Editing a minibinder against YceD

The target is the large ribosomal RNA subunit accumulation protein YceD from Chromatiaceae.

Target sequence: MSTALPDHIDPWRAAKSGLSFGGELPLERFPRLLEVGIADKGEALARVAYRLEFGRNAELGPILEGWARVRLRLLCQRCLSDFWLDLEAPLALRLVRVEPNAKASESDYETLVVTDDSLDPFELIEDELLLAIPPFPRHPVGECQAPEAASGDRNAMPEPERPSAEDMEQPRHPFAILERLKQQ

Starting binder sequence: QFNSQIYMNLWRERRDKRIAERIIEHFIEAIRILIERGDEERLEEALEDFREFLEEVEEELRQ

Here is the predicted structure of the unmutated complex.
């Protein structure tokens, strides 16, 4: 299916109608993603491939399933050389109008809140691909080595230094924030 | 170097609970990796970035 990707989608109508979108777009349509990658002279322009399938699930109601893919040139955080990373971001989203009060169950679907009945699929694809970039991008295991000075002695485990109580109110643990988000 | 600015910009753009939860998971993964490697300088940077992110999320939750 080679339908042009509209700038805005009514997700409720799309889910009711079972609409699907798929194709390829030039990376230039995704400026935040373009800025992350290293520009490369003389090479073919990278393209973002995507598939978005709106529908309904008996248990979850309106959903959006699909994927996005792009190949980016990034700086390897292990060896500090450029490398090509193939990113794939799967999408499995439950669509709601209002942030739910209850925590998500054991479903693999994330909750996407759409408050104004207008979904921007370019922003969605771009957000998901940005989130697919690992925190420390690097070559696959065995394809590079860290500089010798950065290897360190693995038997000497450093203990992290914690700020004093005066530097912080009661420190907010990252898990505590996550639990608050899930309870809201 | 850890790409915390990508996450901060994404949070500021969306202010979305789902996005915040995903970003927290990425910070936790980055911190775990830095602890395993013993990279104290980058660990301090990541913790400071994470603290800044959490302060912004807390401000949004407080209203």
């Amino acid at each position: 299916m080679s339908t042009a990707l509209p700038d805005h989608i009514d997700p409720w109508r799309a889910a009711k109608s079972g609409l699907s979108f798929g194709g390829e777009l030039p990376l230039e349509r995704f400026p935040r993603l373009l800025e992350v990658g290293i520009a490369d002279k003389g090479e073919a322009l990278a393209r973002v491939a995507y598939r978005l399938e709106f529908g309904r699930n008996a248990e979850l109601g309106p959903i959006l399933e699909g994927w996005a893919r792009v190949r980016l040139r990034l700086l390897c955080q292990r060896c500090l050389s450029d490398f090509w990373l193939d990113l794939e971001a799967p999408l499995a989203l439950r669509l709601v109008r209002v942030e739910p009060n209850a925590k998500a169950s054991e479903s693999d679907y994330e909750t996407l809140v759409v408050t104004d009945d207008s979904l921007d699929p370019f922003e969605l694809i771009e957000d998901e691909l940005l989130l697919a970039i690992p925190p420390f991008p690097r070559h696959p295991v065995g394809e590079c080595q860290a500089p010798e000075a950065a290897s360190g002695d693995r038997n000497a485990m450093p203990e992290p230094e914690r700020p004093s109580a005066e530097d912080m109110e009661q420190p907010r643990h990252p898990f505590a924030i996550l639990e608050r988000l899930k309870q809201q | 170097q850890f790409n915390s600015q990508i996450y901060m910009n994404l949070w500021r753009e969306r202010r979305d609970k789902r996005i915040a939860e995903r970003i927290i998971e990425h910070f936790i993964e980055a911190i775990r990796i830095l602890i395993e490697r013993g990279d104290e300088e980058r660990l301090e940077e990541a913790l400071e970035d994470f603290r800044e992110f959490l302060e912004e999320v807390e401000e949004e939750l407080r209203q």

Every verdict on binding comes from a predicted interface, so structures and outcomes alike are computed, not measured.

The first design, R14->Y/I28->T, ranks far worse than the starting binder. In a binder loop, tyrosine replaces the R14 salt bridge to target D127 with hydrogen bonds to E123 and D127. On helix 2, threonine loses the contact that I28 makes with target F175. Either the missing charge or the missing hydrophobic contact could be responsible, and neither edit is kept.

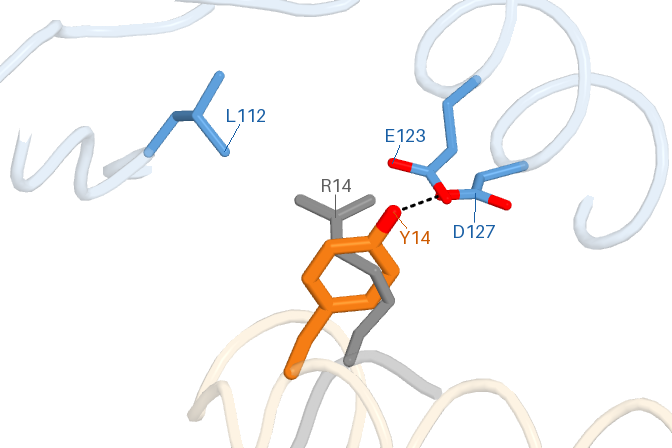
R14->Y near target L112, E123 and D127, with the old side chain gray, the new one orange and target residues blue. In every panel, a dashed line is a polar contact in that particular model; the description keeps to bonds found in a majority of the models.

F2->Y/E13->T is predicted to be neutral. Binder residue 2 leaves target P135 and F136 for L74 and a hydrogen bond to the V36 backbone. On helix 1, threonine removes a negative charge near target E123 and touches target R32. Gains and losses may cancel, and the start remains the best design so far.

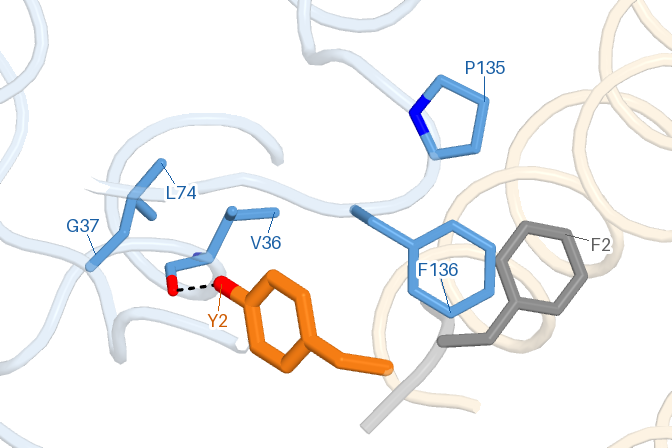
F2->Y with target V36, L74, P135 and F136.

With R22->Y/R37->Y/L61->R, computed binding goes down sharply. On helix 2, Y22 still touches target L131 but cannot form arginine's salt bridges to E110 and E128. The binder shifts, and its R18 also loses E110. Binder Y37 gains hydrogen bonds to target R78 and R138, while residue 61 loses target L181. The lost charge pairs plausibly outweigh the gains.

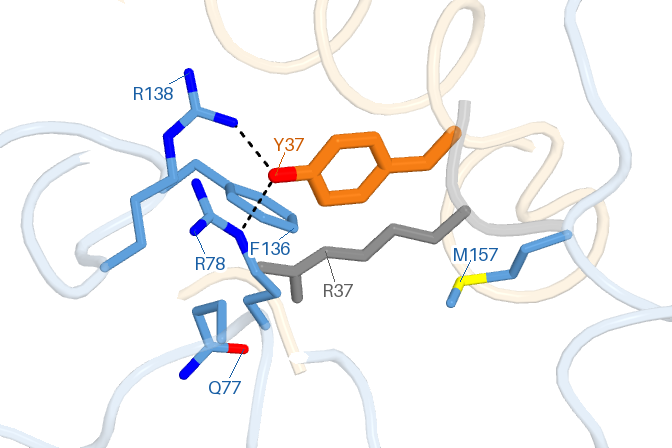
R37->Y with target R78, F136 and R138.

F2->Y/N3->W/H26->F underperforms the start in silico by a wide margin. The binder can no longer be placed reliably, so its new contacts are unknown. Originally, binder N3 only grazes target I133, P135 and P137, and H26 hydrogen-bonds to the target L131 backbone. Tryptophan may be too bulky, and a phenylalanine side chain cannot make that bond.

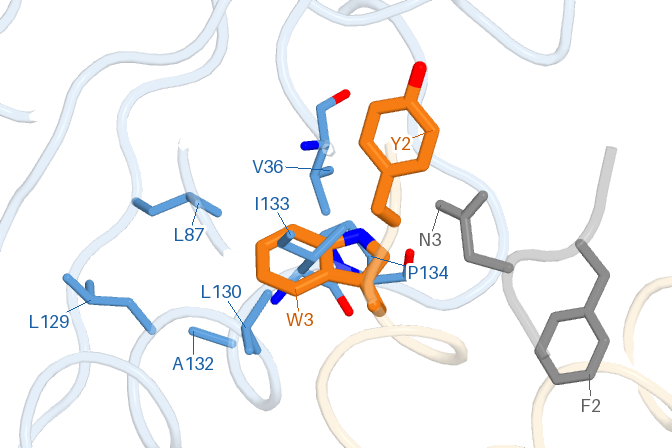
F2->Y/N3->W laid onto the earlier pose, near target V36, L130, I133 and P134.

Predicted affinity decreases steeply for K17->V/R22->Q, and no dependable binding mode emerges. In the start, binder K17 hydrogen-bonds to the backbone of L181 and Q184 in the target's tail, while R22 pairs with target E110 and E128. Removing two positive charges from helix 2 may weaken its attraction to this acidic surface.

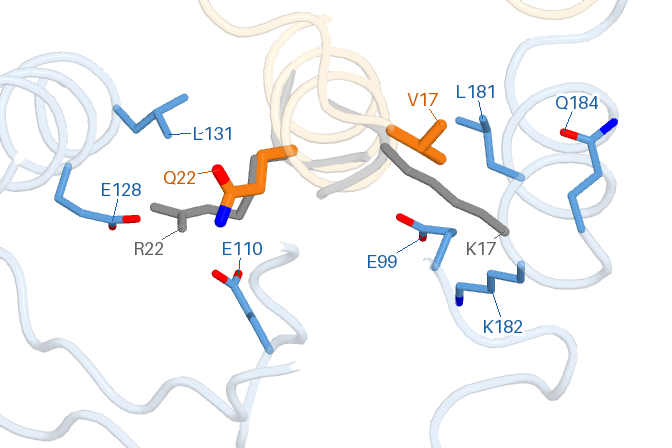
K17->V/R22->Q laid onto the earlier pose, with target E110, E128, L181 and Q184.

Q1->D/R14->F is predicted to be strongly deleterious, leaving the binder's placement uncertain. Binder Q1 only brushes target Q77, whereas R14 pairs with target D127, which phenylalanine cannot do. Both designs with an aromatic residue at 14 fare badly, suggesting that the charge matters, although neither isolates it.

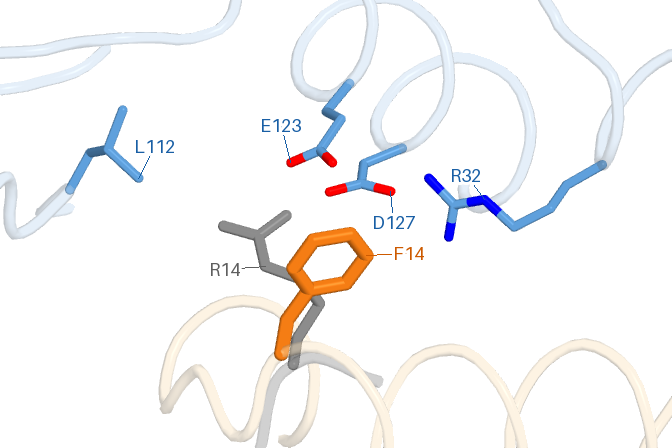
R14->F with target R32, L112, E123 and D127.

The design E21->K/R22->A ranks worse than the start. Binder residue 21 loses target L181, and A22 keeps contact with target L131 but gives up both salt bridges. In the shifted pose, binder R18 loses target E110. A new salt bridge from binder E13 to target R32 apparently does not compensate.

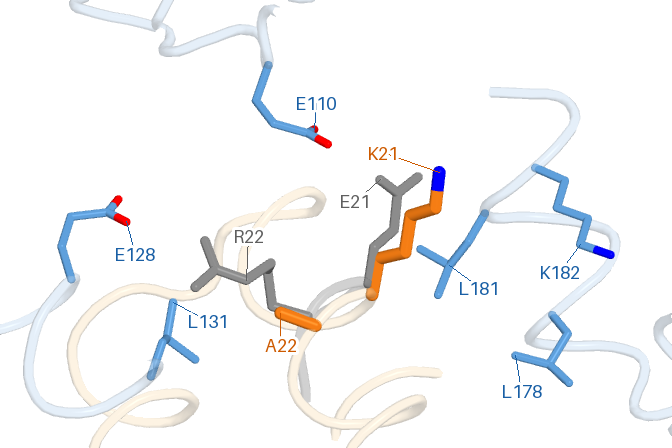
E21->K/R22->A with target E110, E128, L131 and L181.

E21->D/G38->E leaves computed binding about level and is not kept. The binder moves, its shorter D21 no longer reaches target L181, and loop residue 38 has no lasting contact before or after. The contact from position 21 therefore looks dispensable.

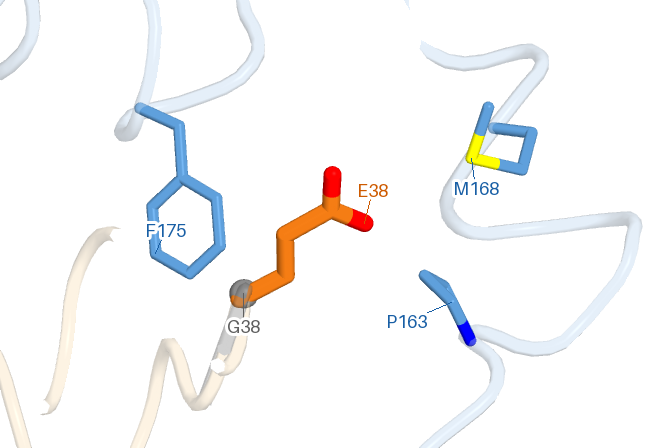
G38->E with target P163, M168 and F175, the old binder laid onto the new pose.

For R18->K/R37->I, predicted affinity decreases. Binder R18 lies against target L93 and bridges E110 and E128. Lysine keeps the charge but makes neither salt bridge, instead touching D108 and E110 and bonding to the S107 backbone as the binder shifts. Arginine's broad guanidinium group may be better at spanning two carboxylates. Binder I37 trades a repulsion with target R138 for contact with F136, without rescuing the design.

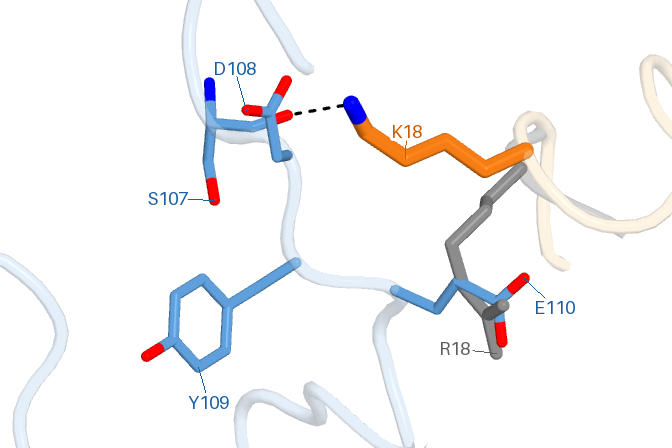
R18->K with target S107, D108 and E110, the old binder laid onto the new pose.

R18->M/R22->K ranks far below the start and yields no trustworthy model of the complex. Both binder arginines that engage target E110 and E128 are gone. Methionine is uncharged, and a single lysine is probably a poor substitute for their network of salt bridges.

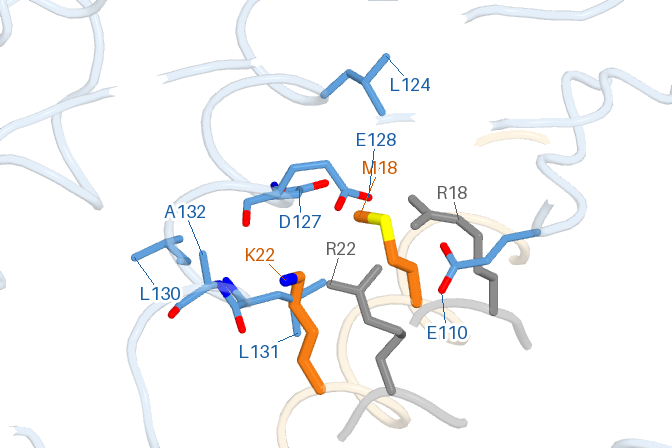
R18->M/R22->K laid onto the earlier pose, with target E110, E128 and L131.

Computed binding goes down a long way with Y7->F/R18->K/L54->F. Binder F7 settles against target L131, but the pose changes, K18 holds no stable contact, and residue 54 on helix 3 loses target I177. Every design replacing R18 has fared worse, which points to that arginine, though other edits always accompany the change.

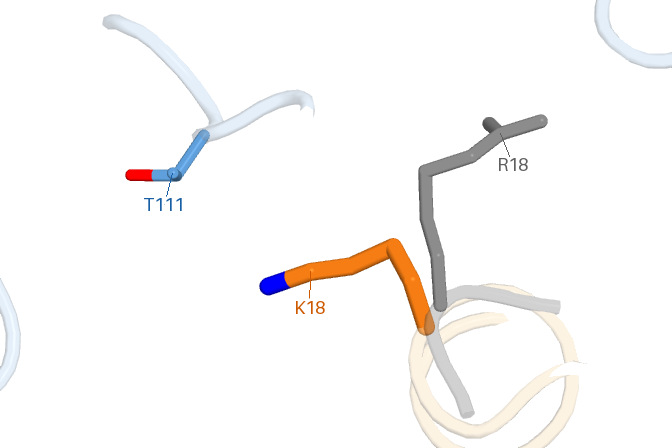
R18->K with target T111, the old binder laid onto the new pose.

K17->Q/R37->K performs about like the start in silico. Binder residue 17 leaves the target's tail for E99, and residue 37 moves away from target R138. In the shifted pose, binder E58 picks up target L181. The hydrogen bonds from K17 seem replaceable, which casts more suspicion on the edit at 22 in K17->V/R22->Q.

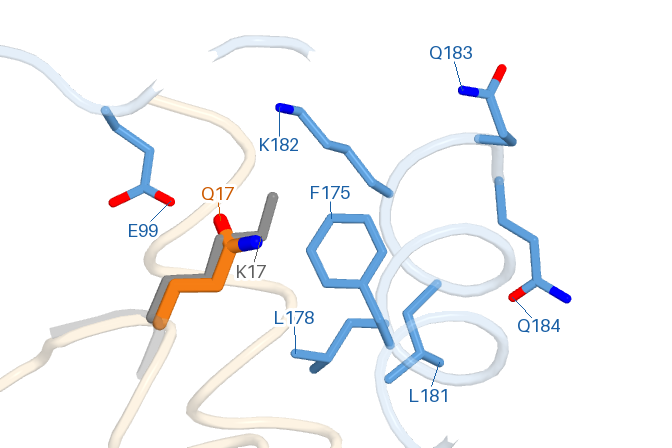
K17->Q with target E99, L181 and Q184.

The pair R22->H/E58->N is predicted to be neutral, so the start is still the best design so far. Binder H22 loses the salt bridges but touches target L131 and P135 and hydrogen-bonds to the I133 backbone. Binder N58 meets target I177 and bonds to R180, while helix 1 rearranges its contacts. Losing R22 can thus be tolerated, perhaps when enough new interactions make up for it.

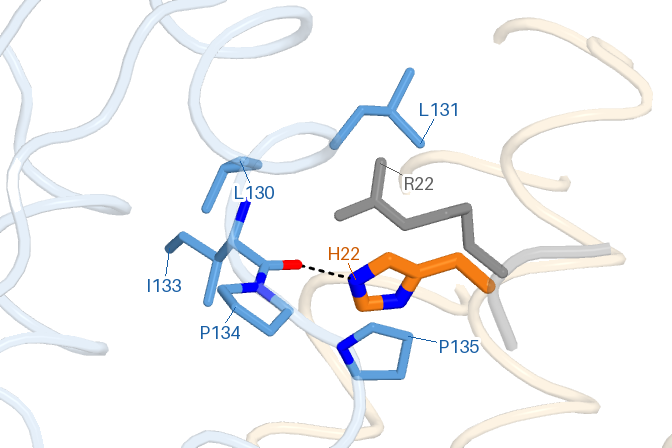
R22->H with target L131, I133 and P135, the old binder laid onto the new pose.

With L10->V/E13->D/H26->K, predicted affinity increases. On helix 1, V10 retains target D127 and L131 and adds L130. The shorter D13 forms a salt bridge with target R32, whereas E13 sits near the like-charged target E123. On helix 2, K26 bonds to the backbone of both target L131 and I133, where histidine reaches only L131; a flexible amine is well suited to exposed carbonyls. Any of these could contribute, and all three edits carry forward in the new best design so far.

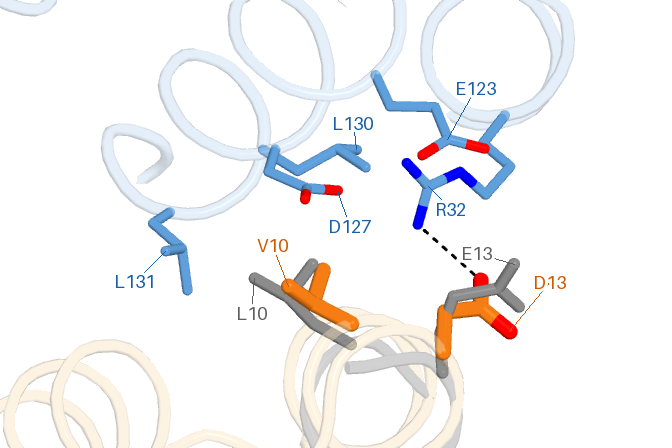
L10->V/E13->D with target R32, E123, D127, L130 and L131.

Adding R32->G/E36->R to binder helix 2 gives a design that ranks far worse than the best design so far. Neither position has a firm target contact before or after, so the contacts explain little. The pose shifts, and binder R14 stops resting against target D127. Glycine may destabilize the helix that presents much of the interface.

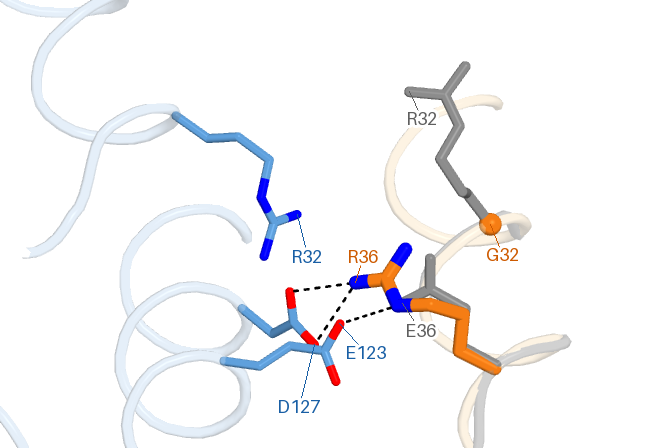
Binder edits R32->G/E36->R with target R32, E123 and D127, the old binder laid onto the new pose.

Y7->L/E29->S/L61->N is predicted to be deleterious. In the best design so far, binder Y7 hydrogen-bonds to the backbone of target I133 and P134, which leucine's side chain cannot do. The smaller S29 hardly reaches target P135, and N61 loses target L181. The binder shifts and sheds packing at V10, A30 and L54, so the cost may be spread over several sites.

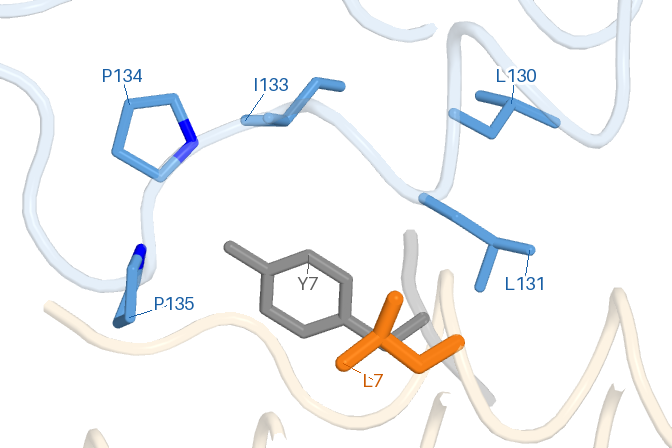
Y7->L with target L130, L131, I133 and P134.

Predicted affinity is essentially unchanged by L54->H/L61->M, and the edits are dropped. These helix 3 positions lose target I177 and L181, while binder F50 gains target L178. Contacts with the target's tail again appear to count for little.

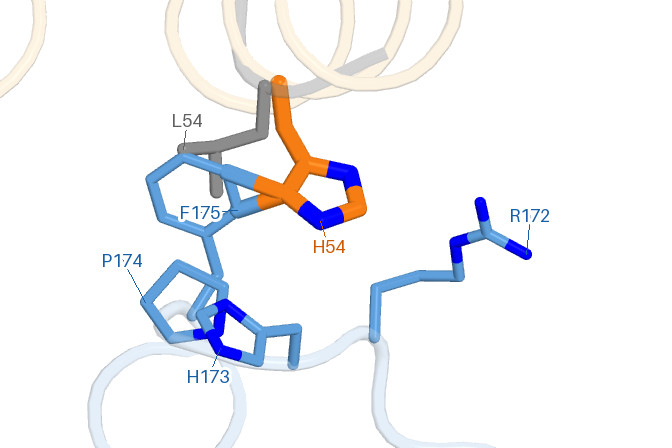
L54->H with target H173, P174 and F175, the old binder laid onto the new pose.

R15->P/I23->V outperforms the best design so far in silico, and both edits are kept. Binder loop residue 15 has no persistent target contact in either form, and residue 23 on helix 2 only skims target L131. The pose shifts, losing the packing of binder R14 against target D127 and of L54 against I177. The contacts do not explain the gain; proline may stiffen the loop, or valine may alter how the helices sit together.

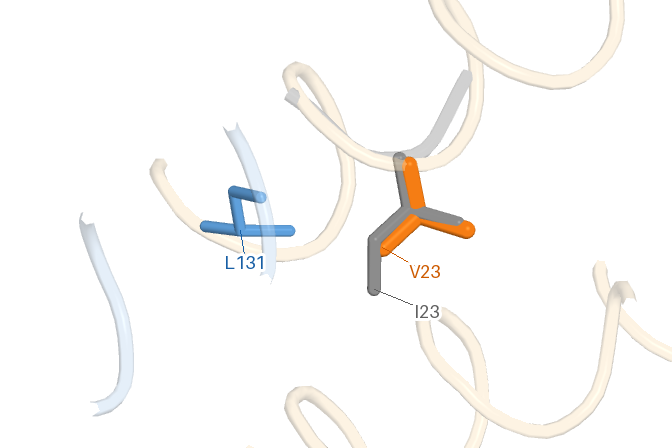
I23->V beside target L131.

The best design overall carries L10->V/E13->D/R15->P/I23->V/H26->K. It ranks far better than the start, and its interface is predicted with confidence.

Final binder sequence: QFNSQIYMNVWRDRPDKRIAERVIEKFIEAIRILIERGDEERLEEALEDFREFLEEVEEELRQ

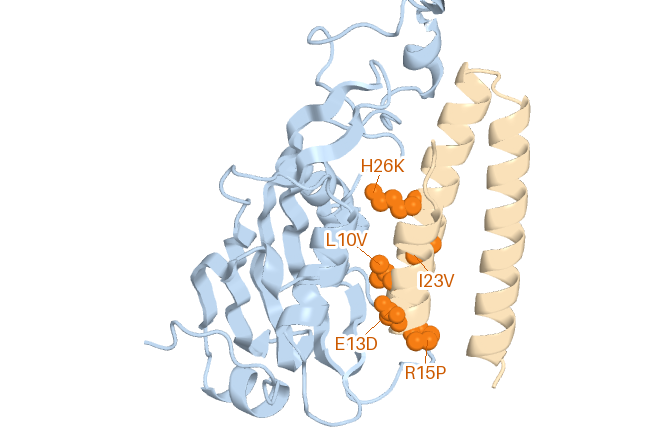
The final complex, with the target pale blue, the binder pale orange and side chains that differ from the start as orange spheres.

The predictions favor a binder that meets this target's acidic surface with arginines: R18 and R22 for target E110 and E128, and R14 for target E123 and D127. Beside them, a short acidic side chain at binder position 13 pairs with target R32. Hydrogen-bond donors at binder Y7 and K26 engage the target backbone at L131, I133 and P134. Hydrophobic side chains complete the interface, with binder I6 and V10 covering target V36, L130 and L131, and binder F2, A30, I33 and L34 gathered around target P135 and F136. Binder P15 and V23 are favored as a pair, although they make little direct contact.

The predictions argue against aromatic residues at binder position 14, against replacing R18 even with lysine, and against removing R22 without compensating contacts. They also caution against losing the hydrogen bonds from positions 7 and 26 or placing glycine within helix 2, though each warning rests on designs with several edits. Contacts with the target's C-terminal tail appear optional and are absent from the final interface.